# Mutations in a minibinder designed against a thioredoxin-like protein

The starting design was a 68-residue minibinder, modelled with its strands against a helix of a thioredoxin-like protein from Hymenochaetales and its loops reaching the surface on either side. Every structure and binding outcome described here was computed, and none was measured.

Target sequence: MFKSFLRSRPTVSIFHHPSSPQSDRALELLRSSLTAPYPPGEPNACPLEYDLEVVESSPPNPDQMQTIQSYLPKSQSLASAFVSAHPSAPSAAEQPQNPTELSDLAKKNLNAVKWPIVVDWMGGRASIGDVDGVKRMLDAIKSESGGTNC

Starting binder sequence: SYYVIRLFKDDDYDFYSEKLITSDEAEAERLADEALASGEYEYVQGDYFDPDTGFVPIPPIIRKRKPQ

Predicted structure:
């Protein structure tokens, strides 16, 4: 019986860009969900219980990128999911074709990809450049944990 | 609760160059006005966070150099 394995805390990683407003908002939402009632404004809510990893100024490595891609809809291309609209981002002819090229692109030019990249590794969820997506991820974590009053 | 004042050197609002934090709304507005008046910044965003209610949907303080 793997009871402790089945009861492991969720692990959420945020790949954070320190100069991105969206990344700031997502990071603060994640941190506040651990220390204040979640959802915000609900007086009987408890803080969430999960492990938060903050990765500063560094993209997911190729293996992580591949895993994150597997959490996304099959119809979504790698470029549409991850490549930003920033002027320095690659043109259509230069789009990354695989997770390794995507990770290398992001390392070479942080502004070429969308930020933040937030991943619930246990739940199999990812939110890319989408603070509302992080909110939905936290709502799912709350629902799966079963709420109690604090 | 607090304000986050983000200072942008161009009209590409994806990435800011400087961030200031204050809990005082009047100070937040003054910092935003001073930053724009300095001539170094094209756009200033004053965002607001309250841990009890979360981020407001739209930053309440906006200053832009571009004329209408």
């Amino acid at each position: 019986m793997f009871k402790s394995f089945l009861r492991s805390r969720p692990t959420v990683s945020i790949f954070h860009h320190p100069s991105s407003p969206q990344s700031d908002r997502a990071l603060e939402l994640l941190r506040s969900s651990l220390t204040a009632p979640y959802p915000p404004g609900e007086p009987n809510a408890c803080p969430l219980e999960y492990d938060l990893e903050v990765v500063e100024s560094s993209p997911p490595n190729p293996d992580q990128m591949q895993t994150i891609q597997s959490y996304l809809p099959k119809s979504q291309s790698l470029a549409s999911a991850f490549v930003s609209a920033h002027p320095s981002a690659p043109s259509a002819a230069e789009q990354p074709q695989n997770p390794t090229e995507l990770s290398d692109l992001a390392k070479k030019n942080l502004n070429a990809v969308k930020w933040p990249i937030v991943v619930d590794w246990m739940g199999g969820r990812a939110s890319i450049g989408d603070v509302d997506g992080v909110k939905r991820m936290l709502d799912a974590i709350k629902s799966e944990s079963g709420g109690t009053n604090c | 609760s607090y304000y986050v004042i983000r200072l942008f050197k161009d009209d590409d609002y994806d990435f800011y160059s400087e961030k200031l934090i204050t809990s005082d709304e009047a100070e937040a507005e003054r910092l935003a006005d001073e930053a724009l008046a300095s001539g170094e910044y094209e756009y200033v965003q004053g965002d607001y966070f309250d841990p009890d209610t979360g981020f407001v949907p739209i930053p309440p303080i906006i200053r832009k150099r571009k004329p209408q």

On the target helix, Asp24 formed salt bridges with binder Arg6 and Lys19, Arg25 paired with binder Asp47, and Glu28 hydrogen-bonded to binder Tyr2. Binder Phe8, Phe49 and Phe55 lay along the same helix. In a binder loop, Phe15 nestled among target His17, Ser19, Ser20, His86, Asn111 and Trp115, while binder Tyr16 joined target Ser19 through a backbone hydrogen bond.

## Candidate 1: p.Arg6Tyr and p.Gln45Glu

Predicted affinity rose above that of the starting design with p.Arg6Tyr and p.Gln45Glu. On the binder's first strand, Tyr6 kept the arginine's packing against target Pro21 and Asp24 but replaced its salt bridge with a hydrogen bond. On the third strand, Gln45 had only grazed target Pro21, whereas Glu45 formed a salt bridge with target Arg25.

Elsewhere, binder Asp12 gained packing against target His86, binder Tyr16 lost contact with target Asp24, and binder Asp52 lost a backbone hydrogen bond to target Gly41. Another carboxylate beside the positively charged target Arg25 plausibly helped, although neither mutation was tested alone. This candidate became the current lead.

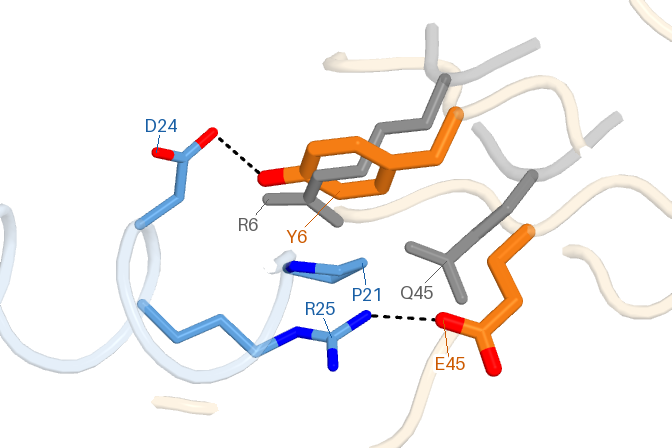
Mutations p.Arg6Tyr and p.Gln45Glu beside target Pro21, Asp24 and Arg25, with old side chains in gray, new ones in orange and target residues in blue. These views use one predicted model apiece and draw its polar contacts as dashes; the text goes by what most predictions agree on, which may be fewer bonds.

## Candidate 2: p.Tyr16Asn, p.Asp47Tyr and p.Asp52Glu

With p.Tyr16Asn, p.Asp47Tyr and p.Asp52Glu, predicted affinity was far lower than for the current lead. In the lead, binder Tyr16 rested on target Ser19, Ser20 and Pro21, binder Asp47 paired with target Arg25, and binder Asp52 sat in a peripheral loop. The candidate could not be placed reliably, so its contacts were unknown. Losing the charge at position 47 was one possible cause. The lead was kept.

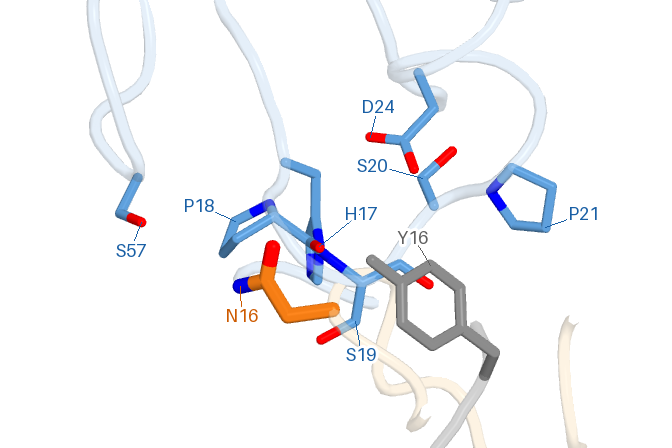
Mutation p.Tyr16Asn, overlaid on the lead's pose, near target residues including Pro18, Ser19, Ser20 and Pro21.

## Candidate 3: p.Asp47Thr and p.Gly54Ile

Predicted affinity fell sharply with p.Asp47Thr and p.Gly54Ile, and no dependable bound arrangement emerged. Threonine could not preserve the salt bridge to target Arg25. On the binder's fourth strand, Gly54 had skimmed target Ser32, Ala36 and Pro40, and a branched isoleucine may have crowded that space or strained the backbone. Either mutation could have been responsible, and both were dropped.

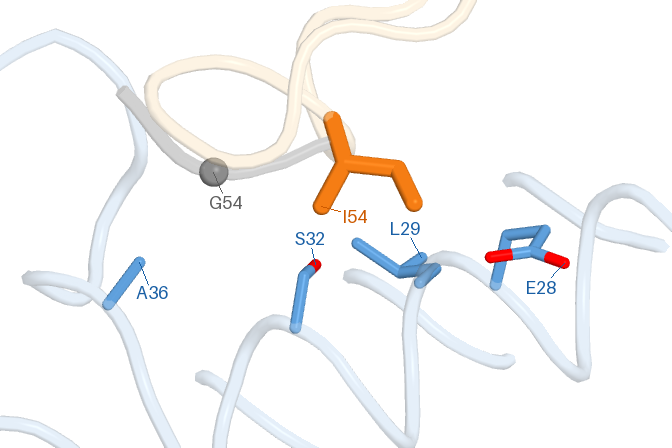
Mutation p.Gly54Ile, overlaid on the lead's pose, with target Glu28, Leu29, Ser32 and Ala36.

## Candidate 4: p.Ile58Asn

The single mutation p.Ile58Asn gave higher predicted affinity. Binder Ile58, in a loop, had made no consistent target contact, and Asn58 only brushed target Asp132 and Lys135. A polar amide may have suited those charged neighbours better than a hydrocarbon did, but such faint contacts explained little. The mutation was carried forward in the new lead.

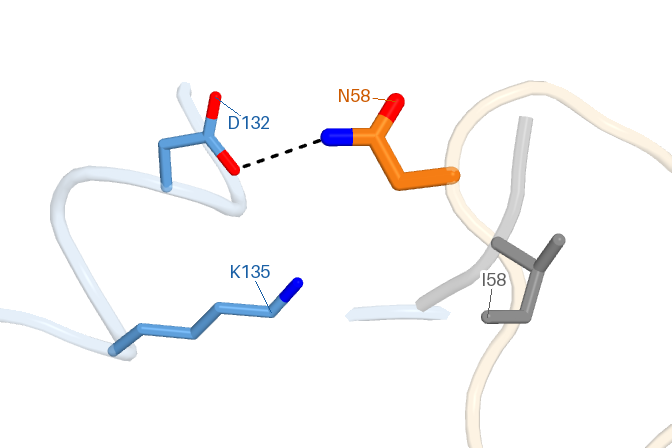
Mutation p.Ile58Asn with target Asp132 and Lys135.

## Candidate 5: p.Thr53Tyr and p.Pro57Trp

When p.Thr53Tyr and p.Pro57Trp were combined, predicted affinity fell steeply. Binder loop residue 53 stayed marginal, moving from the edge of target Ala36, Pro37 and Pro40 to that of Pro40 and Gly41. Binder Trp57 lay against target Arg25, which the proline had not steadily touched, while binder Phe49 and Val56 lost their packing there. The bulky indole may have displaced them, though its effect was not isolated. Neither mutation was retained.

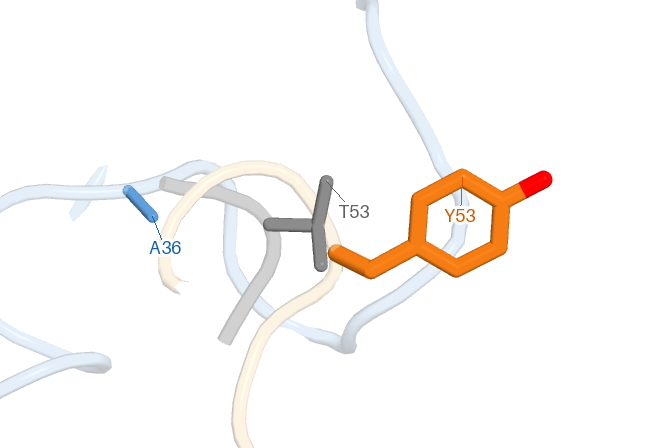
Mutation p.Thr53Tyr with target Ala36.

## Candidate 6: p.Tyr6Trp and p.Phe8Tyr

Predicted affinity was lower with p.Tyr6Trp and p.Phe8Tyr. Binder Trp6 kept the tyrosine's contacts with target Pro21 and Asp24 and also reached Arg25. Binder Tyr8, like the phenylalanine, rested on target Pro21. Further along the helix, binder Phe55 gained packing on target Arg25, Glu28 and Leu29, while binder Val56 lost it on target Arg25 and Leu29. The larger side chains may have rearranged the fit unfavourably. The current lead stood.

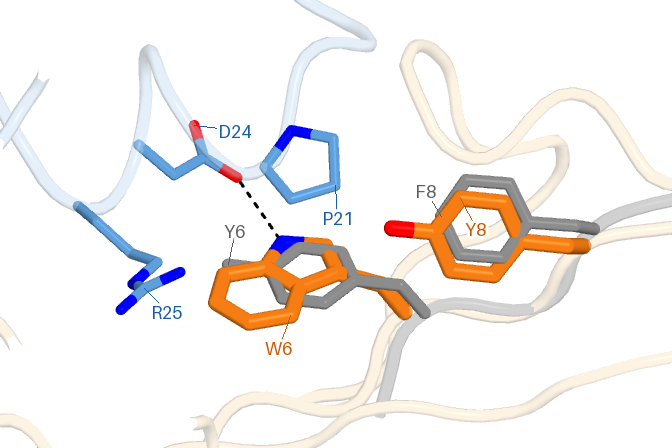
Mutations p.Tyr6Trp and p.Phe8Tyr with target Pro21, Asp24 and Arg25.

## Candidate 7: p.Glu45Asp

Shortening a side chain through p.Glu45Asp lowered predicted affinity. Both acids formed a salt bridge with target Arg25, so the contacts alone did not explain the difference. The extra methylene of glutamate probably let its carboxylate meet the arginine with better geometry. The binder kept Glu45.

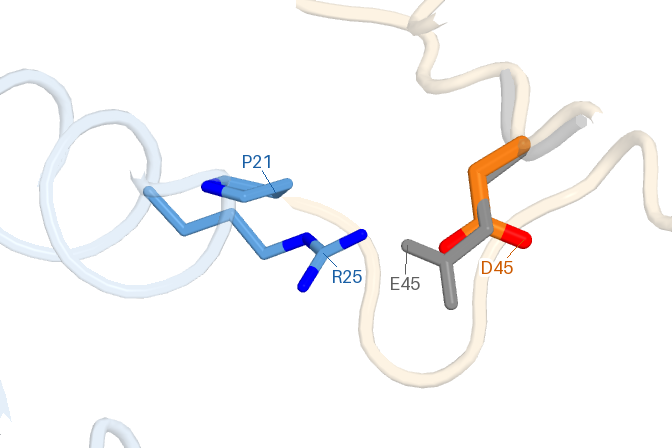
Mutation p.Glu45Asp with target Pro21 and Arg25.

## Candidate 8: p.Phe15Lys, p.Asp47Glu and p.Pro60Ser

Together, p.Phe15Lys, p.Asp47Glu and p.Pro60Ser gave much lower predicted affinity. Binder Lys15 still touched target His17, Ser19 and Asn111 but lost the phenyl ring's contacts with Ser20, His86 and Trp115. Binder Glu47 preserved the salt bridge to target Arg25, and Ser60, in a binder loop, lost the proline's faint contact with that arginine.

Binder Phe49 and Val56 also came away from target Arg25, although binder Tyr16 regained target Asp24. A flexible, charged lysine was probably a poor match for the partly aromatic pocket, but the other mutations may have contributed. All three were discarded.

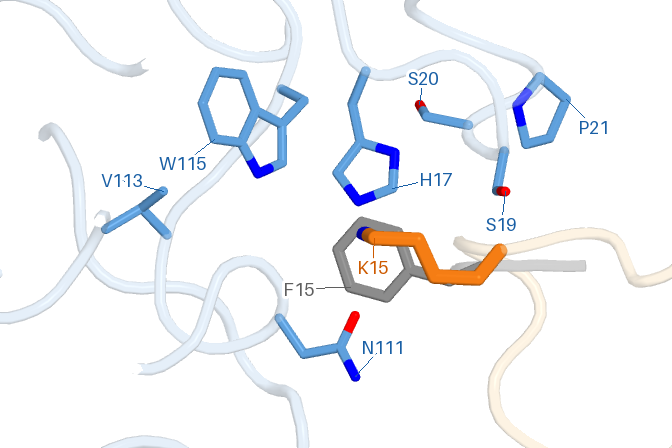
Mutation p.Phe15Lys among target residues including His17, Ser19, Asn111 and Trp115.

## Candidate 9: p.Tyr13Arg, p.Ile21Thr and p.Pro57Ser

With p.Tyr13Arg, p.Ile21Thr and p.Pro57Ser, predicted affinity rose. Binder loop residue Tyr13 had leaned on target His86 and Pro87, whereas Arg13 made no lasting contact. Binder residue 21, on the second strand, remained outside the interface, and binder Ser57 only grazed target Arg25. However, binder Asn58 and Pro60 now packed against that arginine. Removing the rigid proline may have let their loop settle closer, although no mutation could be credited individually. All three entered the current lead.

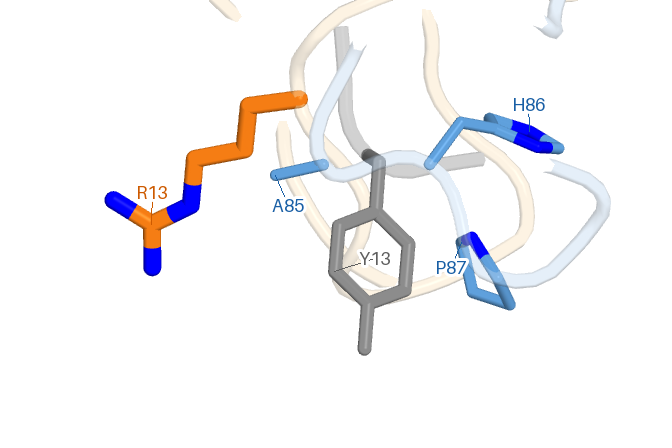
Mutation p.Tyr13Arg with target Ala85, His86 and Pro87.

## Candidate 10: p.Tyr16Ala

Predicted affinity was higher after p.Tyr16Ala. Alanine gave up the tyrosine's packing on target Ser19, Ser20 and Pro21 and its hydrogen bond to the Pro18 backbone, but kept the backbone hydrogen bond with Ser19. Binder Lys19 now bonded to the backbone of target Pro18, and binder Phe49 reached target Asp24, while binder Phe15 lost target Ser19. Removing the ring may have made room for the lysine and let the strands sit more snugly. This candidate became the lead.

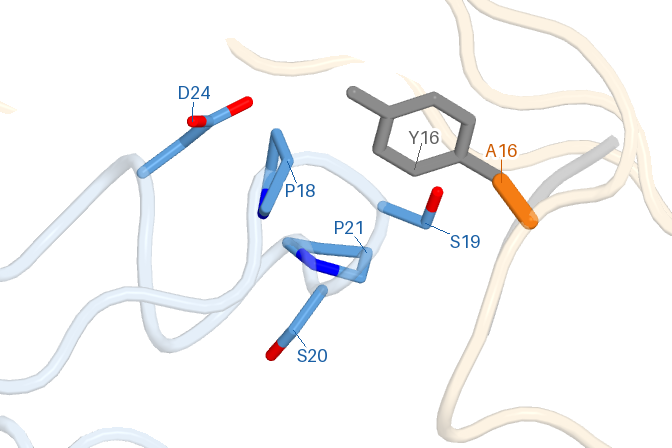
Mutation p.Tyr16Ala with target Pro18, Ser19, Ser20, Pro21 and Asp24.

## Candidate 11: p.Glu45Met and p.Asp47Thr

The pair p.Glu45Met and p.Asp47Thr lowered predicted affinity. Both acids had formed salt bridges with target Arg25. Binder Met45 instead lay against target Pro21, which binder Phe8 no longer touched, and binder Thr47 had no stable partner. Binder Phe49 also lost its packing on target Arg25. The new nonpolar contact apparently could not replace the charge pairing, and both acids were kept.

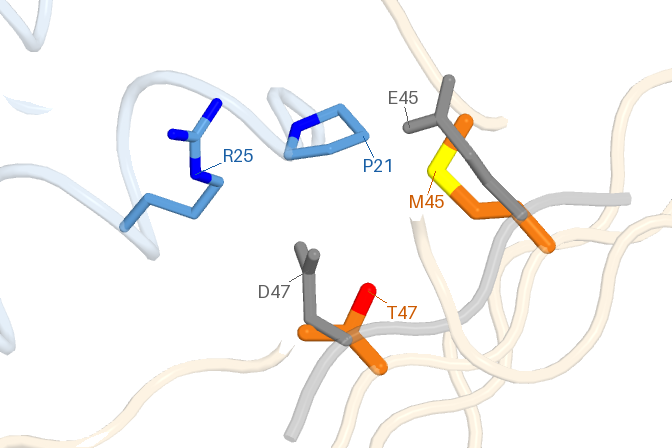
Mutations p.Glu45Met and p.Asp47Thr with target Pro21 and Arg25.

## Candidate 12: p.Asp52Glu

Predicted affinity was essentially unchanged by p.Asp52Glu. Either acid in this binder loop only skimmed target Ala36 and Pro37, so the added length seemed to find nothing to engage. The lead retained Asp52.

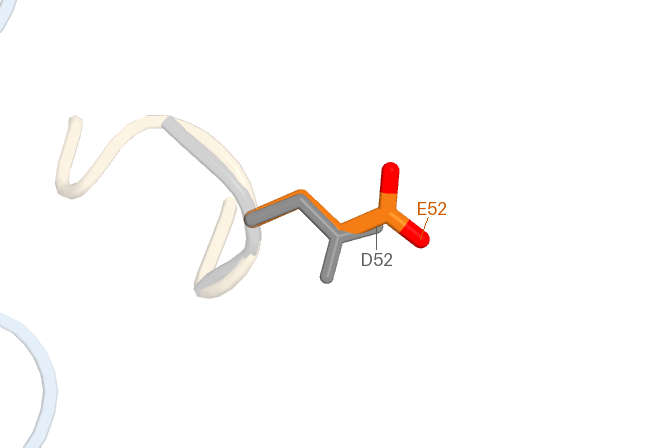
Mutation p.Asp52Glu, with no target residue near enough to be drawn.

## Candidate 13: p.Tyr2Pro, p.Ala16Tyr and p.Val56Trp

Combining p.Tyr2Pro, p.Ala16Tyr and p.Val56Trp made predicted affinity fall a long way. Binder Pro2 lost the hydrogen bond to target Glu28, while the restored binder Tyr16 again engaged target Pro18 through Pro21, as well as Asp24. Binder Trp56 bonded to the backbone of target Arg25 and packed on Arg25 and Glu28, but lacked the valine's contact with Leu29.

The binder shifted on the target, separating its Tyr6 from target Asp24 and its Lys19 from target Pro18. Returning to tyrosine reversed a favourable change, and a proline in the first strand or added bulk in the fourth may have compounded the loss. The lead was unchanged.

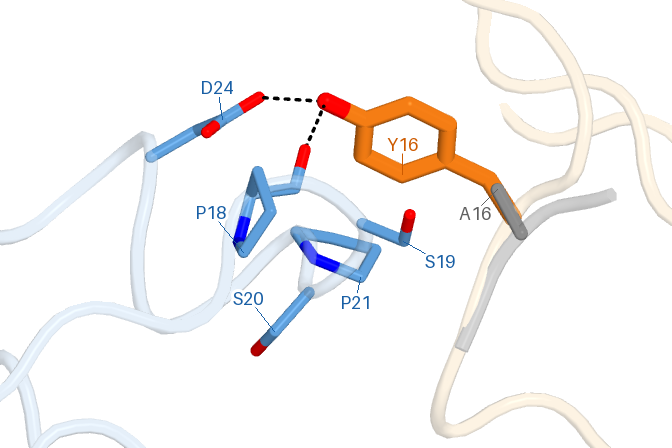
Mutation p.Ala16Tyr with target Pro18, Ser19, Ser20, Pro21 and Asp24.

## Candidate 14: p.Tyr2Ile and p.Phe49Tyr

Predicted affinity fell with p.Tyr2Ile and p.Phe49Tyr. Lacking a hydroxyl, binder Ile2 lost the hydrogen bond to target Glu28. On the binder's third strand, Tyr49 kept the packing on target Arg25 and Glu28 but lost Asp24, and binder Pro60 came away from target Arg25. Either mutation could have been costly, and neither was adopted.

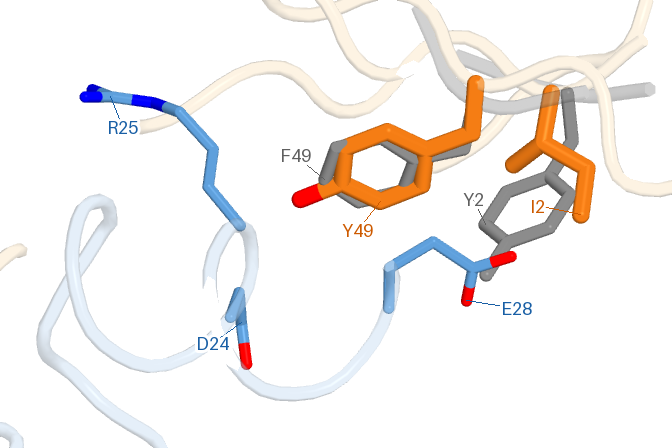
Mutations p.Phe49Tyr and p.Tyr2Ile with target Asp24, Arg25 and Glu28.

## Candidate 15: p.Asp12Gly and p.Asp47Gln

The candidate bearing p.Asp12Gly and p.Asp47Gln had far lower predicted affinity. Glycine removed binder Asp12's hydrogen bond and packing with target His86. Binder Gln47 still lay against target Arg25 but, being neutral, formed no salt bridge, and binder Glu45 lost its bridge too. This suggested that Asp47 helped position the arginine for other partners, though a looser loop at Gly12 may also have mattered. Both mutations were set aside.

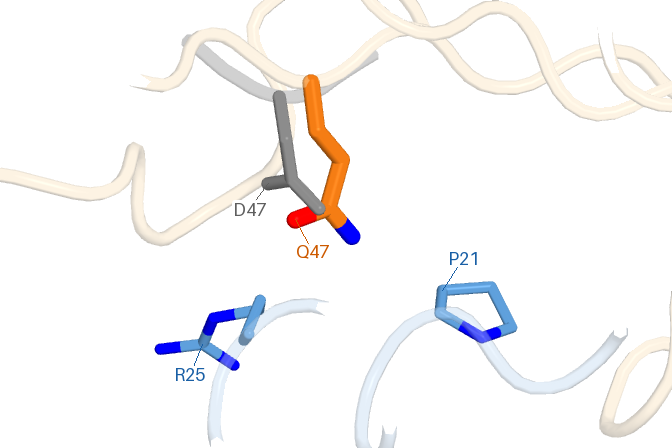
Mutation p.Asp47Gln with target Pro21 and Arg25.

## Candidate 16: p.Asp52Ser

With p.Asp52Ser, predicted affinity stayed about level. The aspartate had lightly touched target Ala36 and Pro37, and serine brushed only Ala36. Charge at this peripheral binder position appeared to matter little, and the lead stayed as it was.

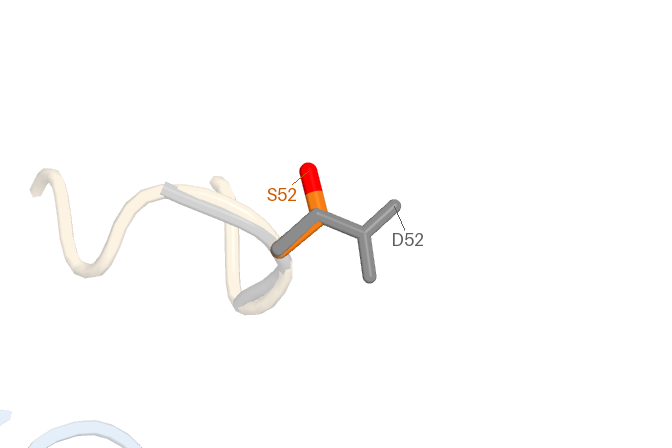
Mutation p.Asp52Ser, with no target residue within drawing distance.

## Candidate 17: p.Asp12Thr

The mutation p.Asp12Thr left predicted affinity about the same. Binder Thr12 lost the aspartate's hydrogen bond to target His86 but packed against both His86 and Pro87. The added packing may have offset the lost bond. The mutation was not carried forward.

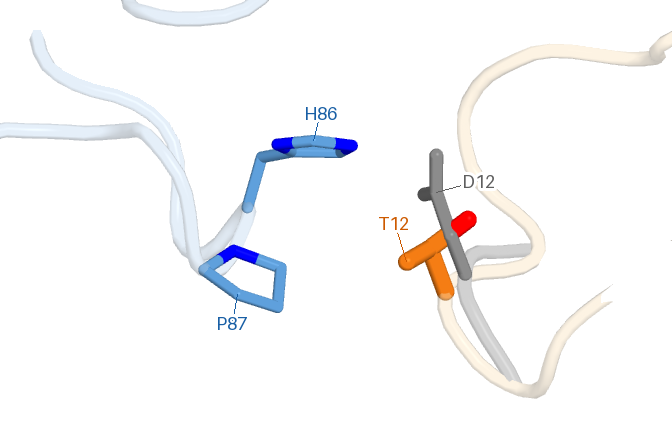
Mutation p.Asp12Thr with target His86 and Pro87.

## The final design and what the predictions favored

Candidate 10 was the best design overall, with far higher predicted affinity than the start and a confidently modelled interface. It carried p.Arg6Tyr, p.Tyr13Arg, p.Tyr16Ala, p.Ile21Thr, p.Gln45Glu, p.Pro57Ser and p.Ile58Asn.

Final binder sequence: SYYVIYLFKDDDRDFASEKLTTSDEAEAERLADEALASGEYEYVEGDYFDPDTGFVSNPPIIRKRKPQ

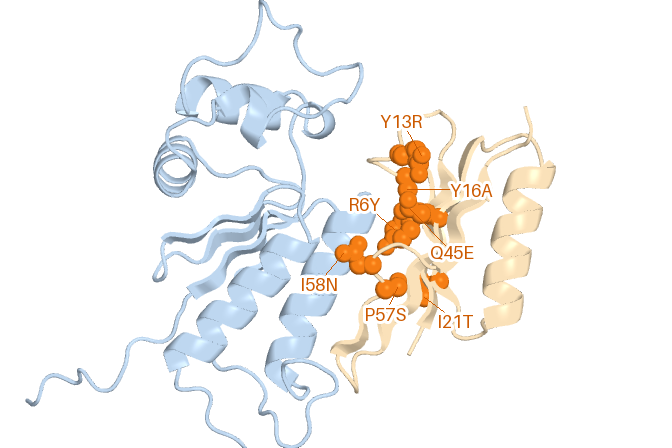
The final complex, with the target in pale blue, the binder in pale orange and side chains that differ from the start as orange spheres.

The predictions favored a binder that surrounded target Arg25. Binder Glu45 and Asp47 supplied negative charge, with glutamate preferred to aspartate at position 45. Binder Phe49, Val56 and Pro60 added packing, and Asn58 hydrogen-bonded to the arginine in the final model. Every candidate that replaced Asp47 had lower predicted affinity, although each carried other mutations too.

Nearby, the favored design covered target Pro21 with the aromatic binder residues Tyr6 and Phe8, met target Asp24 with binder Tyr6 and Lys19, and offered target Glu28 a hydrogen bond from binder Tyr2. Binder Phe15 filled the pocket by target His17 and Trp115, while a small alanine at binder position 16 sufficed for the backbone bond to target Ser19. Binder position 52 tolerated glutamate or serine, and position 12 tolerated threonine.

The predictions argued against neutralising the acids facing target Arg25. On the weaker evidence of combined mutations, they also disfavored a charged residue at binder position 15, loss of the hydrogen bond at position 2, and bulky tryptophans at positions 6, 56 or 57 along the target helix.